Scientist: What surface does this antibody Fv cover? Its target is a bacteriophage CI repressor helix-turn-helix domain-containing protein from Bacteroidota.

Target sequence: MIDFFERLDKYMIYKGLNDNKLSKETGISNGLIGKARKRGSLSGQNISKLINTYQDLSADWLFRGEGEMIKVNEKNDNHIEDKDYVIKLQKKTIEALEDKIKRLEKGKK

Starting antibody: VH: QVQLQESGPGLVKPSETLSLTCTVSGFSVSSYDWHWVRQAPGKGLEWLGVIYSGGSTDYNTPFTSRLTISVDTSKNQFSLKLSSVTAADTAVYYCAREYLGGLDHWGQGTLVTVSS VL: EIVLTQSPDFQSVTPKEKVTITCRASQSVLLYLHWYQQKPDQSPKLLIKHATQLISGIPSRFSGSGSGTDFTLTINSLEAEDAATYYCQQNYGKDQTFGQGTKLEIK

Co-folded model of the target and the binder:
Amino acid sequence: MIDFFERLDKYMIYKGLNDNKLSKETGISNGLIGKARKRGSLSGQNISKLINTYQDLSADWLFRGEGEMIKVNEKNDNHIEDKDYVIKLQKKTIEALEDKIKRLEKGKK
Amino acid sequence: QVQLQESGPGLVKPSETLSLTCTVSGFSVSSYDWHWVRQAPGKGLEWLGVIYSGGSTDYNTPFTSRLTISVDTSKNQFSLKLSSVTAADTAVYYCAREYLGGLDHWGQGTLVTVSS
Amino acid sequence: EIVLTQSPDFQSVTPKEKVTITCRASQSVLLYLHWYQQKPDQSPKLLIKHATQLISGIPSRFSGSGSGTDFTLTINSLEAEDAATYYCQQNYGKDQTFGQGTKLEIK
């Protein structure tokens, strides 16, 4: 989770976000991101708000450090099959990250 | 070419409302965050507030009861109103654009003097 | 309120020298610290954003460093046109603030 917040900070700097703008855009409570950095954890509800708000942010990069920070998202034709494919990948990524978080929490013992 | 230009009265009486407009060319006013910053003669810079591209605002705490920032998209302008002014509000007022952090474009500034 | 304290307030400097200006925040602002140059009777000009990112068109003799509470603007080999007042600014908090300024003069 420490690397999660380091990557989140990189994304925020790239996008010109600060905690105040992030809170306004995501609906995450004001001040909560600062506390989460200190604590080293963020609730699944707040992670969902963050990922659903910032569609260009790669969840694989954010959680695993894999791939590019910004999704390569070709939306020039808005093809339904392409959207469905992207949605399937995002769902698989969320599931894999949830499993990894569970394993990491267990491995801390 | 991006230009920001402040306009408004240069003289305002105490207790009245200071009203300024920033005219934006080269960018859509609805696409960026827009700030007001002032500088009293011989003094440093003081941040007043911001209007975000989504229309929400944040005001520096000492000014929350007196300050209004608004946007007029049809004229590509954003505006400042500061009520109940005193001599302490005499300053050069700047409008500025924020893009990806930092204030990267500034108007030339307009001096507003508060005097009876 | 996050207070930014610059040092020094004023410095008279010989051309070609290295100049260092510091900005200290009363609490951590992470990397949300930006530097501006203001020449007499001119608007401020953004030099560096996010502590270290040099703005396009700004000479490479300008650089920034630091994070958290302690930040530095460095001018390597000062030139005459660098005579100006320099401000740091934070936008970490809701209330954005500027340092009090550092005036550089050429001797």

Colleague: It covers a short loop and the neighboring helices. Heavy D33 and E98 form salt bridges with target K21, heavy D58 pairs with target K24, and heavy Y52 lies against both lysines. The light chain meets target I13, N18, N20 and R37. Numbering is sequential along each chain, not by an antibody scheme. All structures here are models, and the binding effects are computed from them rather than measured.

Scientist: What happens in the first round, with heavy D33Y and D58E?

Colleague: The pair is strongly disfavored by the calculation. Both aspartates formed salt bridges with target lysines, and the variant cannot be placed reliably. Disturbed charge pairing is a plausible cause, but this round cannot separate the substitutions. The starting design remains the current lead.

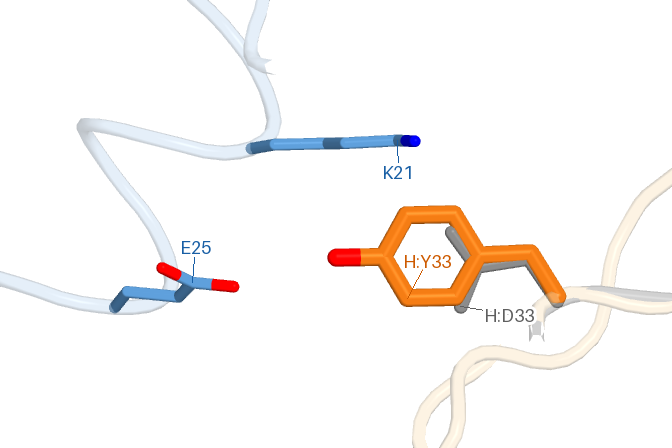
Heavy D33Y is overlaid on the earlier pose near target K21 and E25, with the old side chain gray, the new one orange and target residues blue. Each close-up shows one of several predicted models, with close polar atoms joined by dashes; the text follows the consensus of the predictions, so the two can differ.

Scientist: What about heavy Y52W?

Colleague: The modelled interaction gets weaker. Tyrosine rests against target K21 and K24, whereas tryptophan keeps only K21, and the salt bridge from heavy E98 to that lysine disappears. The larger ring seems to fit the lysine pair less well.

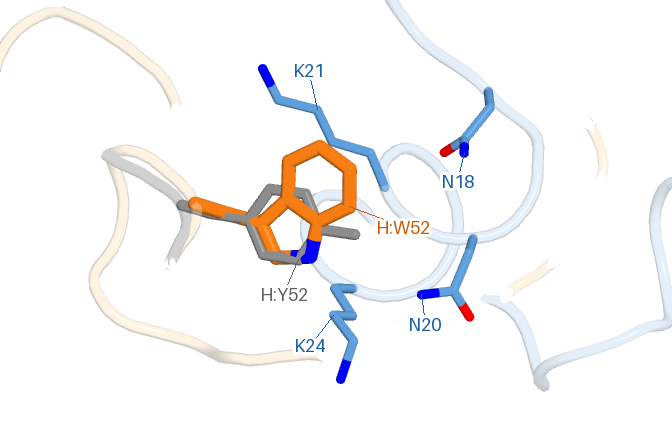
Heavy Y52W is shown with target N18, N20, K21 and K24.

Scientist: And heavy G101P, in CDR-H3?

Colleague: That variant is far less likely to bind, by the model. The glycine just grazes target G16, and with proline no dependable arrangement emerges. The loop may need glycine's small size or backbone freedom here.

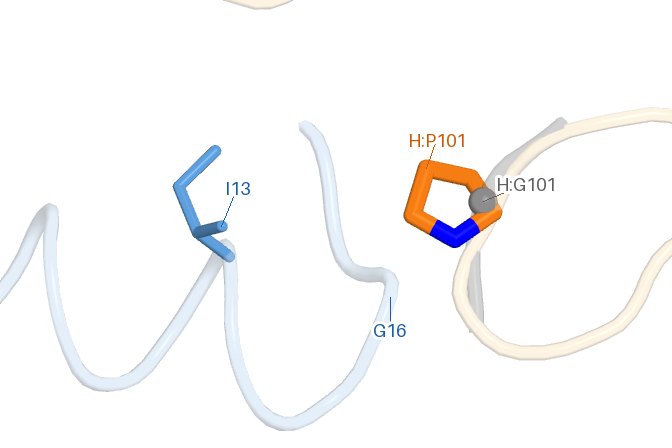
Heavy G101P is overlaid on the earlier pose beside target I13 and G16.

Scientist: How does heavy Y52E fare?

Colleague: It is predicted to impair binding severely, and the complex becomes too uncertain to read new contacts from. An acid might seem suited to target K21 and K24, but lysines also have long hydrocarbon stems. Those probably benefit from the flat surface that tyrosine offers.

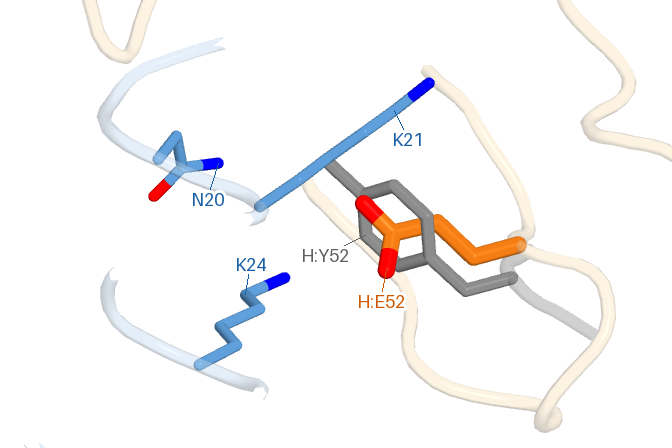
Heavy Y52E appears beside target N20, K21 and K24.

Scientist: What do heavy T57I and L100K do together?

Colleague: The variant is predicted to bind more tightly and becomes the current lead, carrying both forward. Heavy I57 only brushes target K24, as threonine did, and heavy K100 lies against target K15, as leucine did. Light Y32 gains contact with target L17, while heavy E98 loses its salt bridge to target K21. These contacts do not clearly explain the gain, and neither substitution can take sole credit.

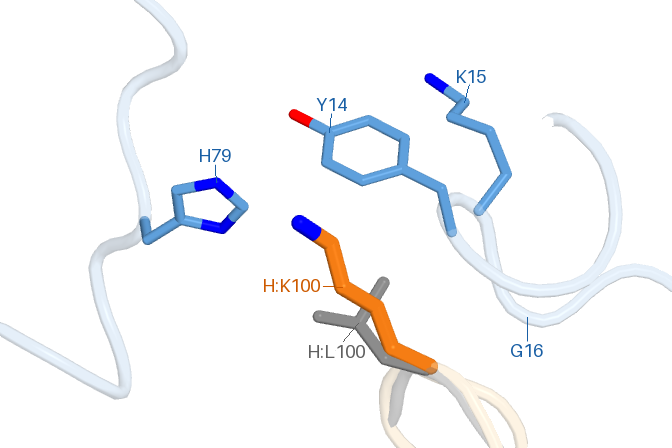
Heavy L100K is shown with target Y14, K15, G16 and H79.

Scientist: On that background, what about heavy S56G and Y99D?

Colleague: They are disfavored by the calculation. Heavy position 56 keeps only a glancing contact with target K24, position 99 lets go of target H79, and heavy F27 leaves target E81. Lost contact surface at either substituted position could account for it.

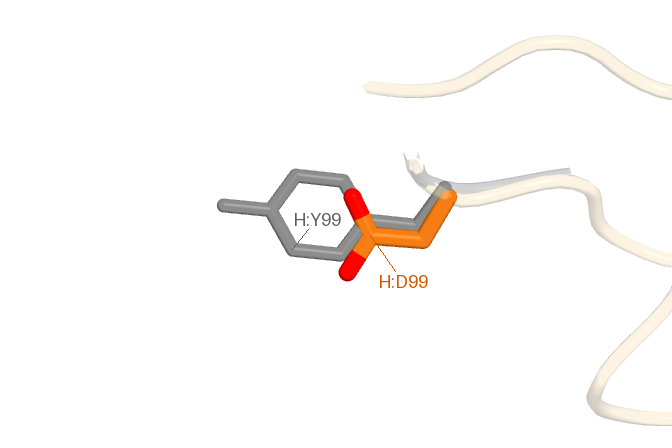
Heavy Y99D is shown with no target residue near enough to draw.

Scientist: And heavy G101Y with light Q53V?

Colleague: Binding is predicted to be much weaker. The original residues skim target G16 and I13, respectively, and the variant has no trustworthy placement. As with proline, replacing heavy G101 may crowd or distort the loop, although the light substitution could contribute.

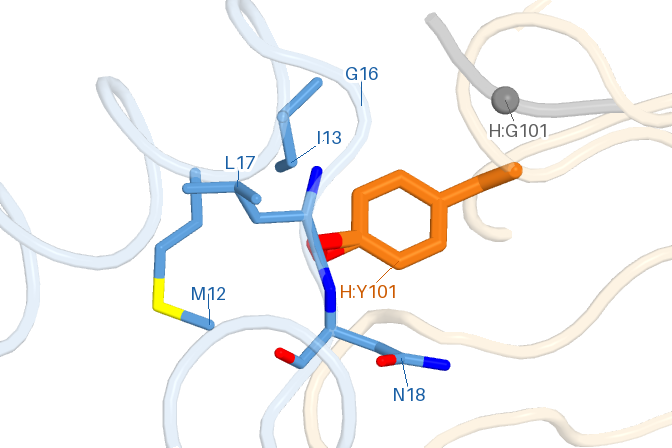
Heavy G101Y appears with target M12, I13, G16, L17 and N18.

Scientist: What happens with heavy K100L and light L30G?

Colleague: The modelled interaction gets much weaker. The restored heavy leucine meets target K15 and G16, but light G30 loses the contact that leucine made with target R37. The antibody shifts: light L31 gains target I13, while light Y32 loses its packing and backbone hydrogen bond with target L17, and heavy F27 leaves target E81. Light L30 may brace this edge, though its effect is not isolated.

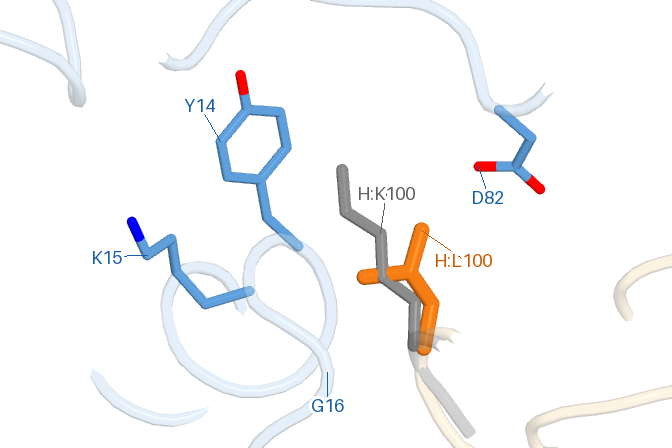
Heavy K100L is shown with target Y14, K15, G16 and D82.

Scientist: What does heavy D33Y do by itself?

Colleague: It is predicted to impair binding greatly. Tyrosine lies against target K21 and hydrogen-bonds to target E25, but cannot keep aspartate's salt bridge. Heavy E98 pairs with that lysine again, while light L30 and K94 lose target R37 and N20. I infer that a compact acid at heavy position 33 matters more than these replacement contacts.

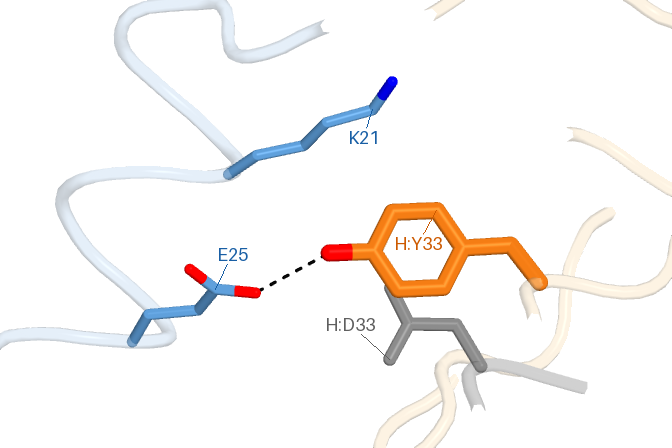
Heavy D33Y appears beside target K21 and E25.

Scientist: And heavy Y99L?

Colleague: This variant is predicted to bind more weakly. Tyrosine rests on target H79, whereas leucine finds no lasting partner. Aspartate also lost that contact, suggesting that the ring's reach or shape is useful and hydrophobicity alone is insufficient.

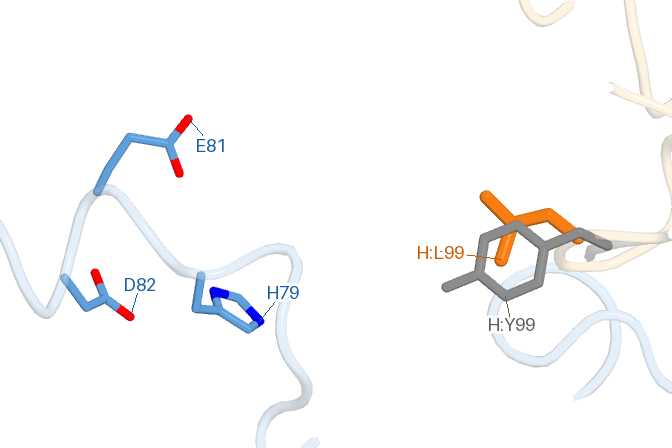
Heavy Y99L is shown near target H79, E81 and D82.

Scientist: How about heavy F27K, in CDR-H1?

Colleague: Predicted binding is essentially unchanged, so the current lead stays. Phenylalanine lies against target E81, while lysine scarcely reaches it and the antibody shifts. Placing opposite charges near each other does not guarantee a salt bridge.

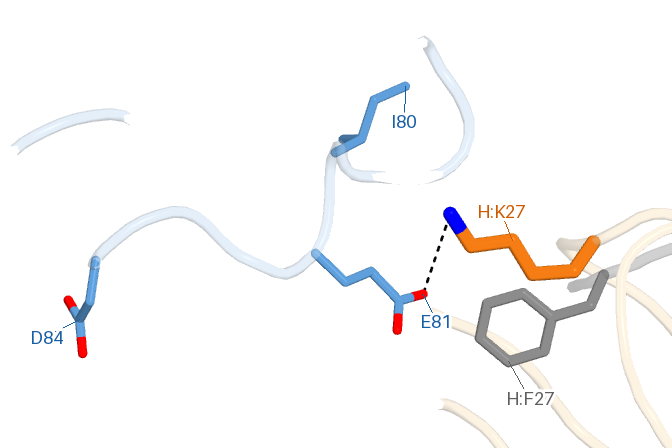
Heavy F27K appears with target I80, E81 and D84.

Scientist: What comes of heavy G26S with Y52A?

Colleague: The pair makes binding less likely, by the model. Alanine gives up tyrosine's hydrogen bond to target N20 and its packing against target K21 and K24. Serine reaches target K88, where glycine had no steady partner. Heavy Y99 adds hydrogen bonds to the target backbone and heavy E98 regains its salt bridge, but contacts with target E81 and L17 are lost. Given the other substitutions at heavy position 52, the missing tyrosine is the likelier cause.

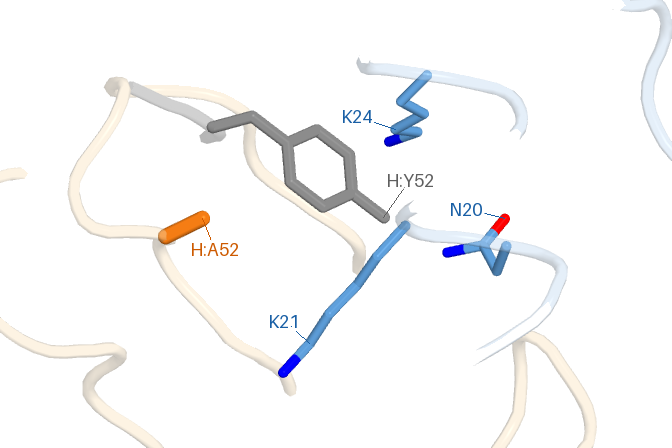
Heavy Y52A is shown with target N20, K21 and K24.

Scientist: And heavy G26D alone?

Colleague: The calculation is about neutral on it, and it is not kept. Aspartate adds a salt bridge to target K91, and heavy F27 and Y32 engage target D84 as heavy F27 leaves target E81. A peripheral salt bridge may gain little over leaving both charges in water.

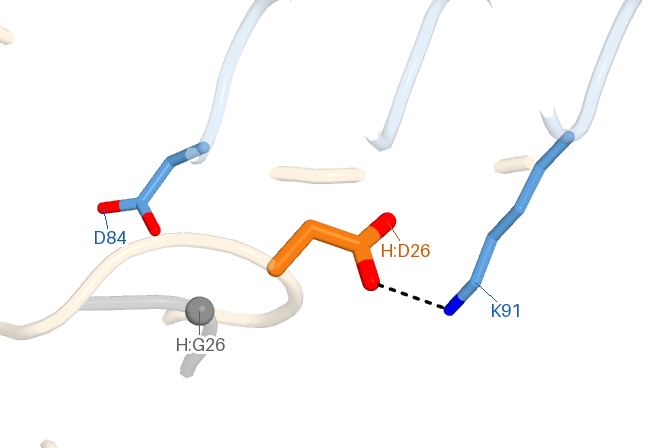
Heavy G26D appears near target D84 and K91.

Scientist: What does light Y32W do?

Colleague: The modelled interaction gets stronger, and this becomes the current lead. Tyrosine lay against target I13, L17 and N18. Tryptophan spreads across target D9, M12, I13 and N18 while retaining the hydrogen bond to the target L17 backbone, and light L31 also settles against target I13. The broader ring probably helps by covering more of the helix while still supplying a hydrogen bond donor.

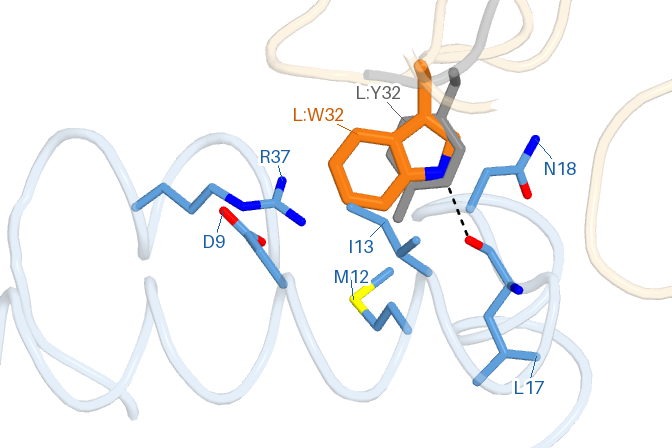
Light Y32W is shown with target D9, M12, I13, L17, N18 and R37.

Scientist: From there, what about heavy R97Q and light H50L?

Colleague: Together they are strongly disfavored by the calculation. Light L50 keeps histidine's contact with target I13, and heavy Q97 grazes target Y85, where arginine had no stable contact. The antibody shifts, gaining heavy chain contacts with target Y85, K88 and K92, while light W32 loses target D9 and its hydrogen bond to target L17. Either original residue may help hold the binding loops in position.

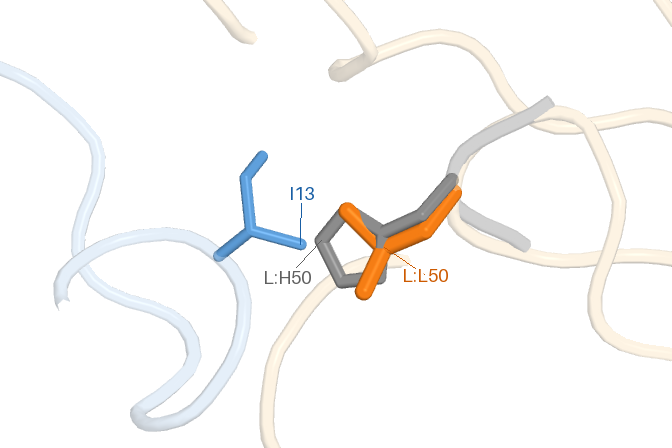
Light H50L appears beside target I13.

Scientist: And heavy Y32V with D104F?

Colleague: The modelled interaction stays about as strong, and neither is carried forward. Valine loses tyrosine's contact with target I80, while phenylalanine reaches target Y85 from a previously unengaged position. Heavy V2, E98 and Y99 also gain contacts with target D84, K21 and D82, respectively. The gains and the loss may cancel.

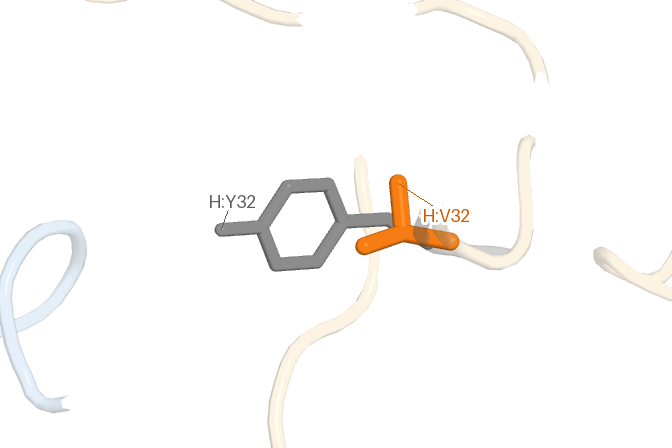
Heavy Y32V is shown without target residues, as none lies close enough.

Scientist: How do heavy D33S and light Y92L fare?

Colleague: The variant is predicted to bind far more weakly. Serine only brushes target K21 and E25, giving up the salt bridge. Light position 92 trades faint contacts with target N18, D19, G34 and R37 for a backbone hydrogen bond to N18. The antibody shifts, and heavy E98 pairs with target K21. This again fits a need for heavy D33, though the light substitution may share the blame.

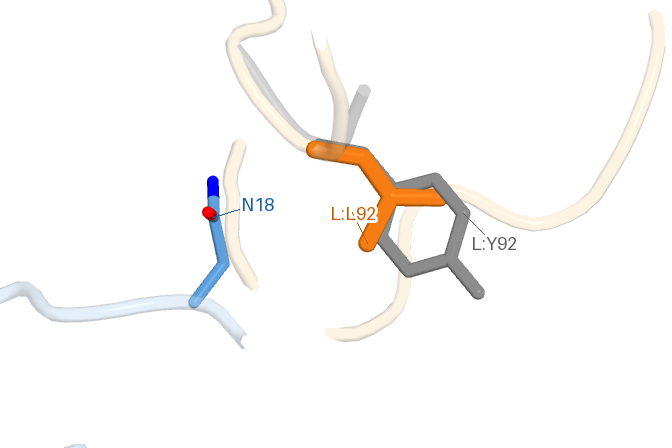
Light Y92L appears beside target N18.

Scientist: What about heavy S56Y?

Colleague: It makes no appreciable difference to predicted binding and is not kept. Serine hardly meets target K24, whereas tyrosine lies against it and hydrogen-bonds to its backbone. However, heavy Y52 loses its hydrogen bond to target N20, possibly offsetting the gain.

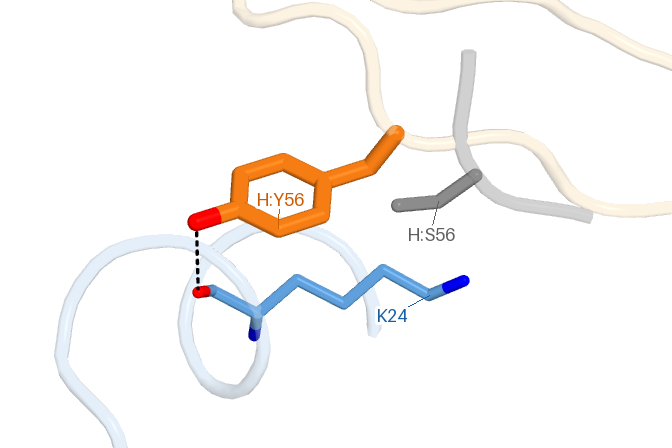
Heavy S56Y is shown with target K24.

Scientist: Which design is best overall?

Colleague: The one carrying heavy T57I, heavy L100K and light Y32W. It is predicted to bind much more tightly than the starting antibody, and its interface is modelled with confidence.

Final antibody: VH: QVQLQESGPGLVKPSETLSLTCTVSGFSVSSYDWHWVRQAPGKGLEWLGVIYSGGSIDYNTPFTSRLTISVDTSKNQFSLKLSSVTAADTAVYYCAREYKGGLDHWGQGTLVTVSS VL: EIVLTQSPDFQSVTPKEKVTITCRASQSVLLWLHWYQQKPDQSPKLLIKHATQLISGIPSRFSGSGSGTDFTLTINSLEAEDAATYYCQQNYGKDQTFGQGTKLEIK

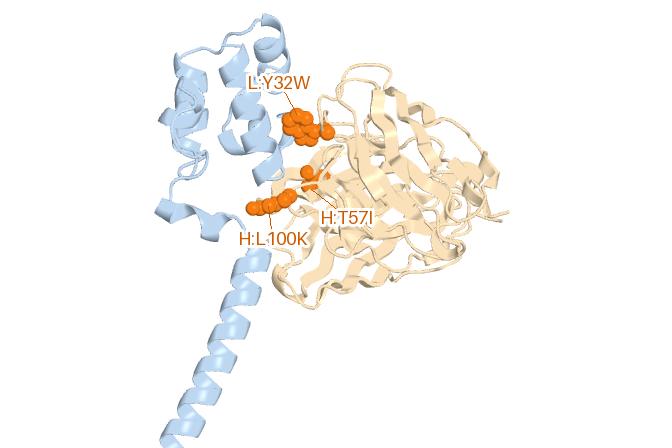
The whole final complex shows the target in pale blue and the antibody in pale orange, with side chains that differ from the start as orange spheres.

Scientist: So what does this target want from a binder?

Colleague: Around target K21 and K24, the predictions favor acids beside an aromatic ring. Heavy D33 and D58 supply the salt bridges, with firmer evidence for D33, while heavy Y52 lies along both lysines and hydrogen-bonds to target N20.

From target D9 to N18, they favor a broad aromatic that can donate a hydrogen bond, light W32. Light L31 and H50 join it at target I13, and light N91, K94 and L30 meet target N18, N20 and R37, respectively. They also favor tyrosine at heavy position 99, near target H79 and I80, and heavy I57 and K100 as a pair.

They argue against replacing heavy D33, Y52 or G101 and, less certainly, against trimming light L30 or changing heavy R97 and light H50 together. Extra peripheral contacts around target D84, Y85 and K91 bring no clear predicted gain, so the contacts with the two lysines and the surface around target I13 take priority.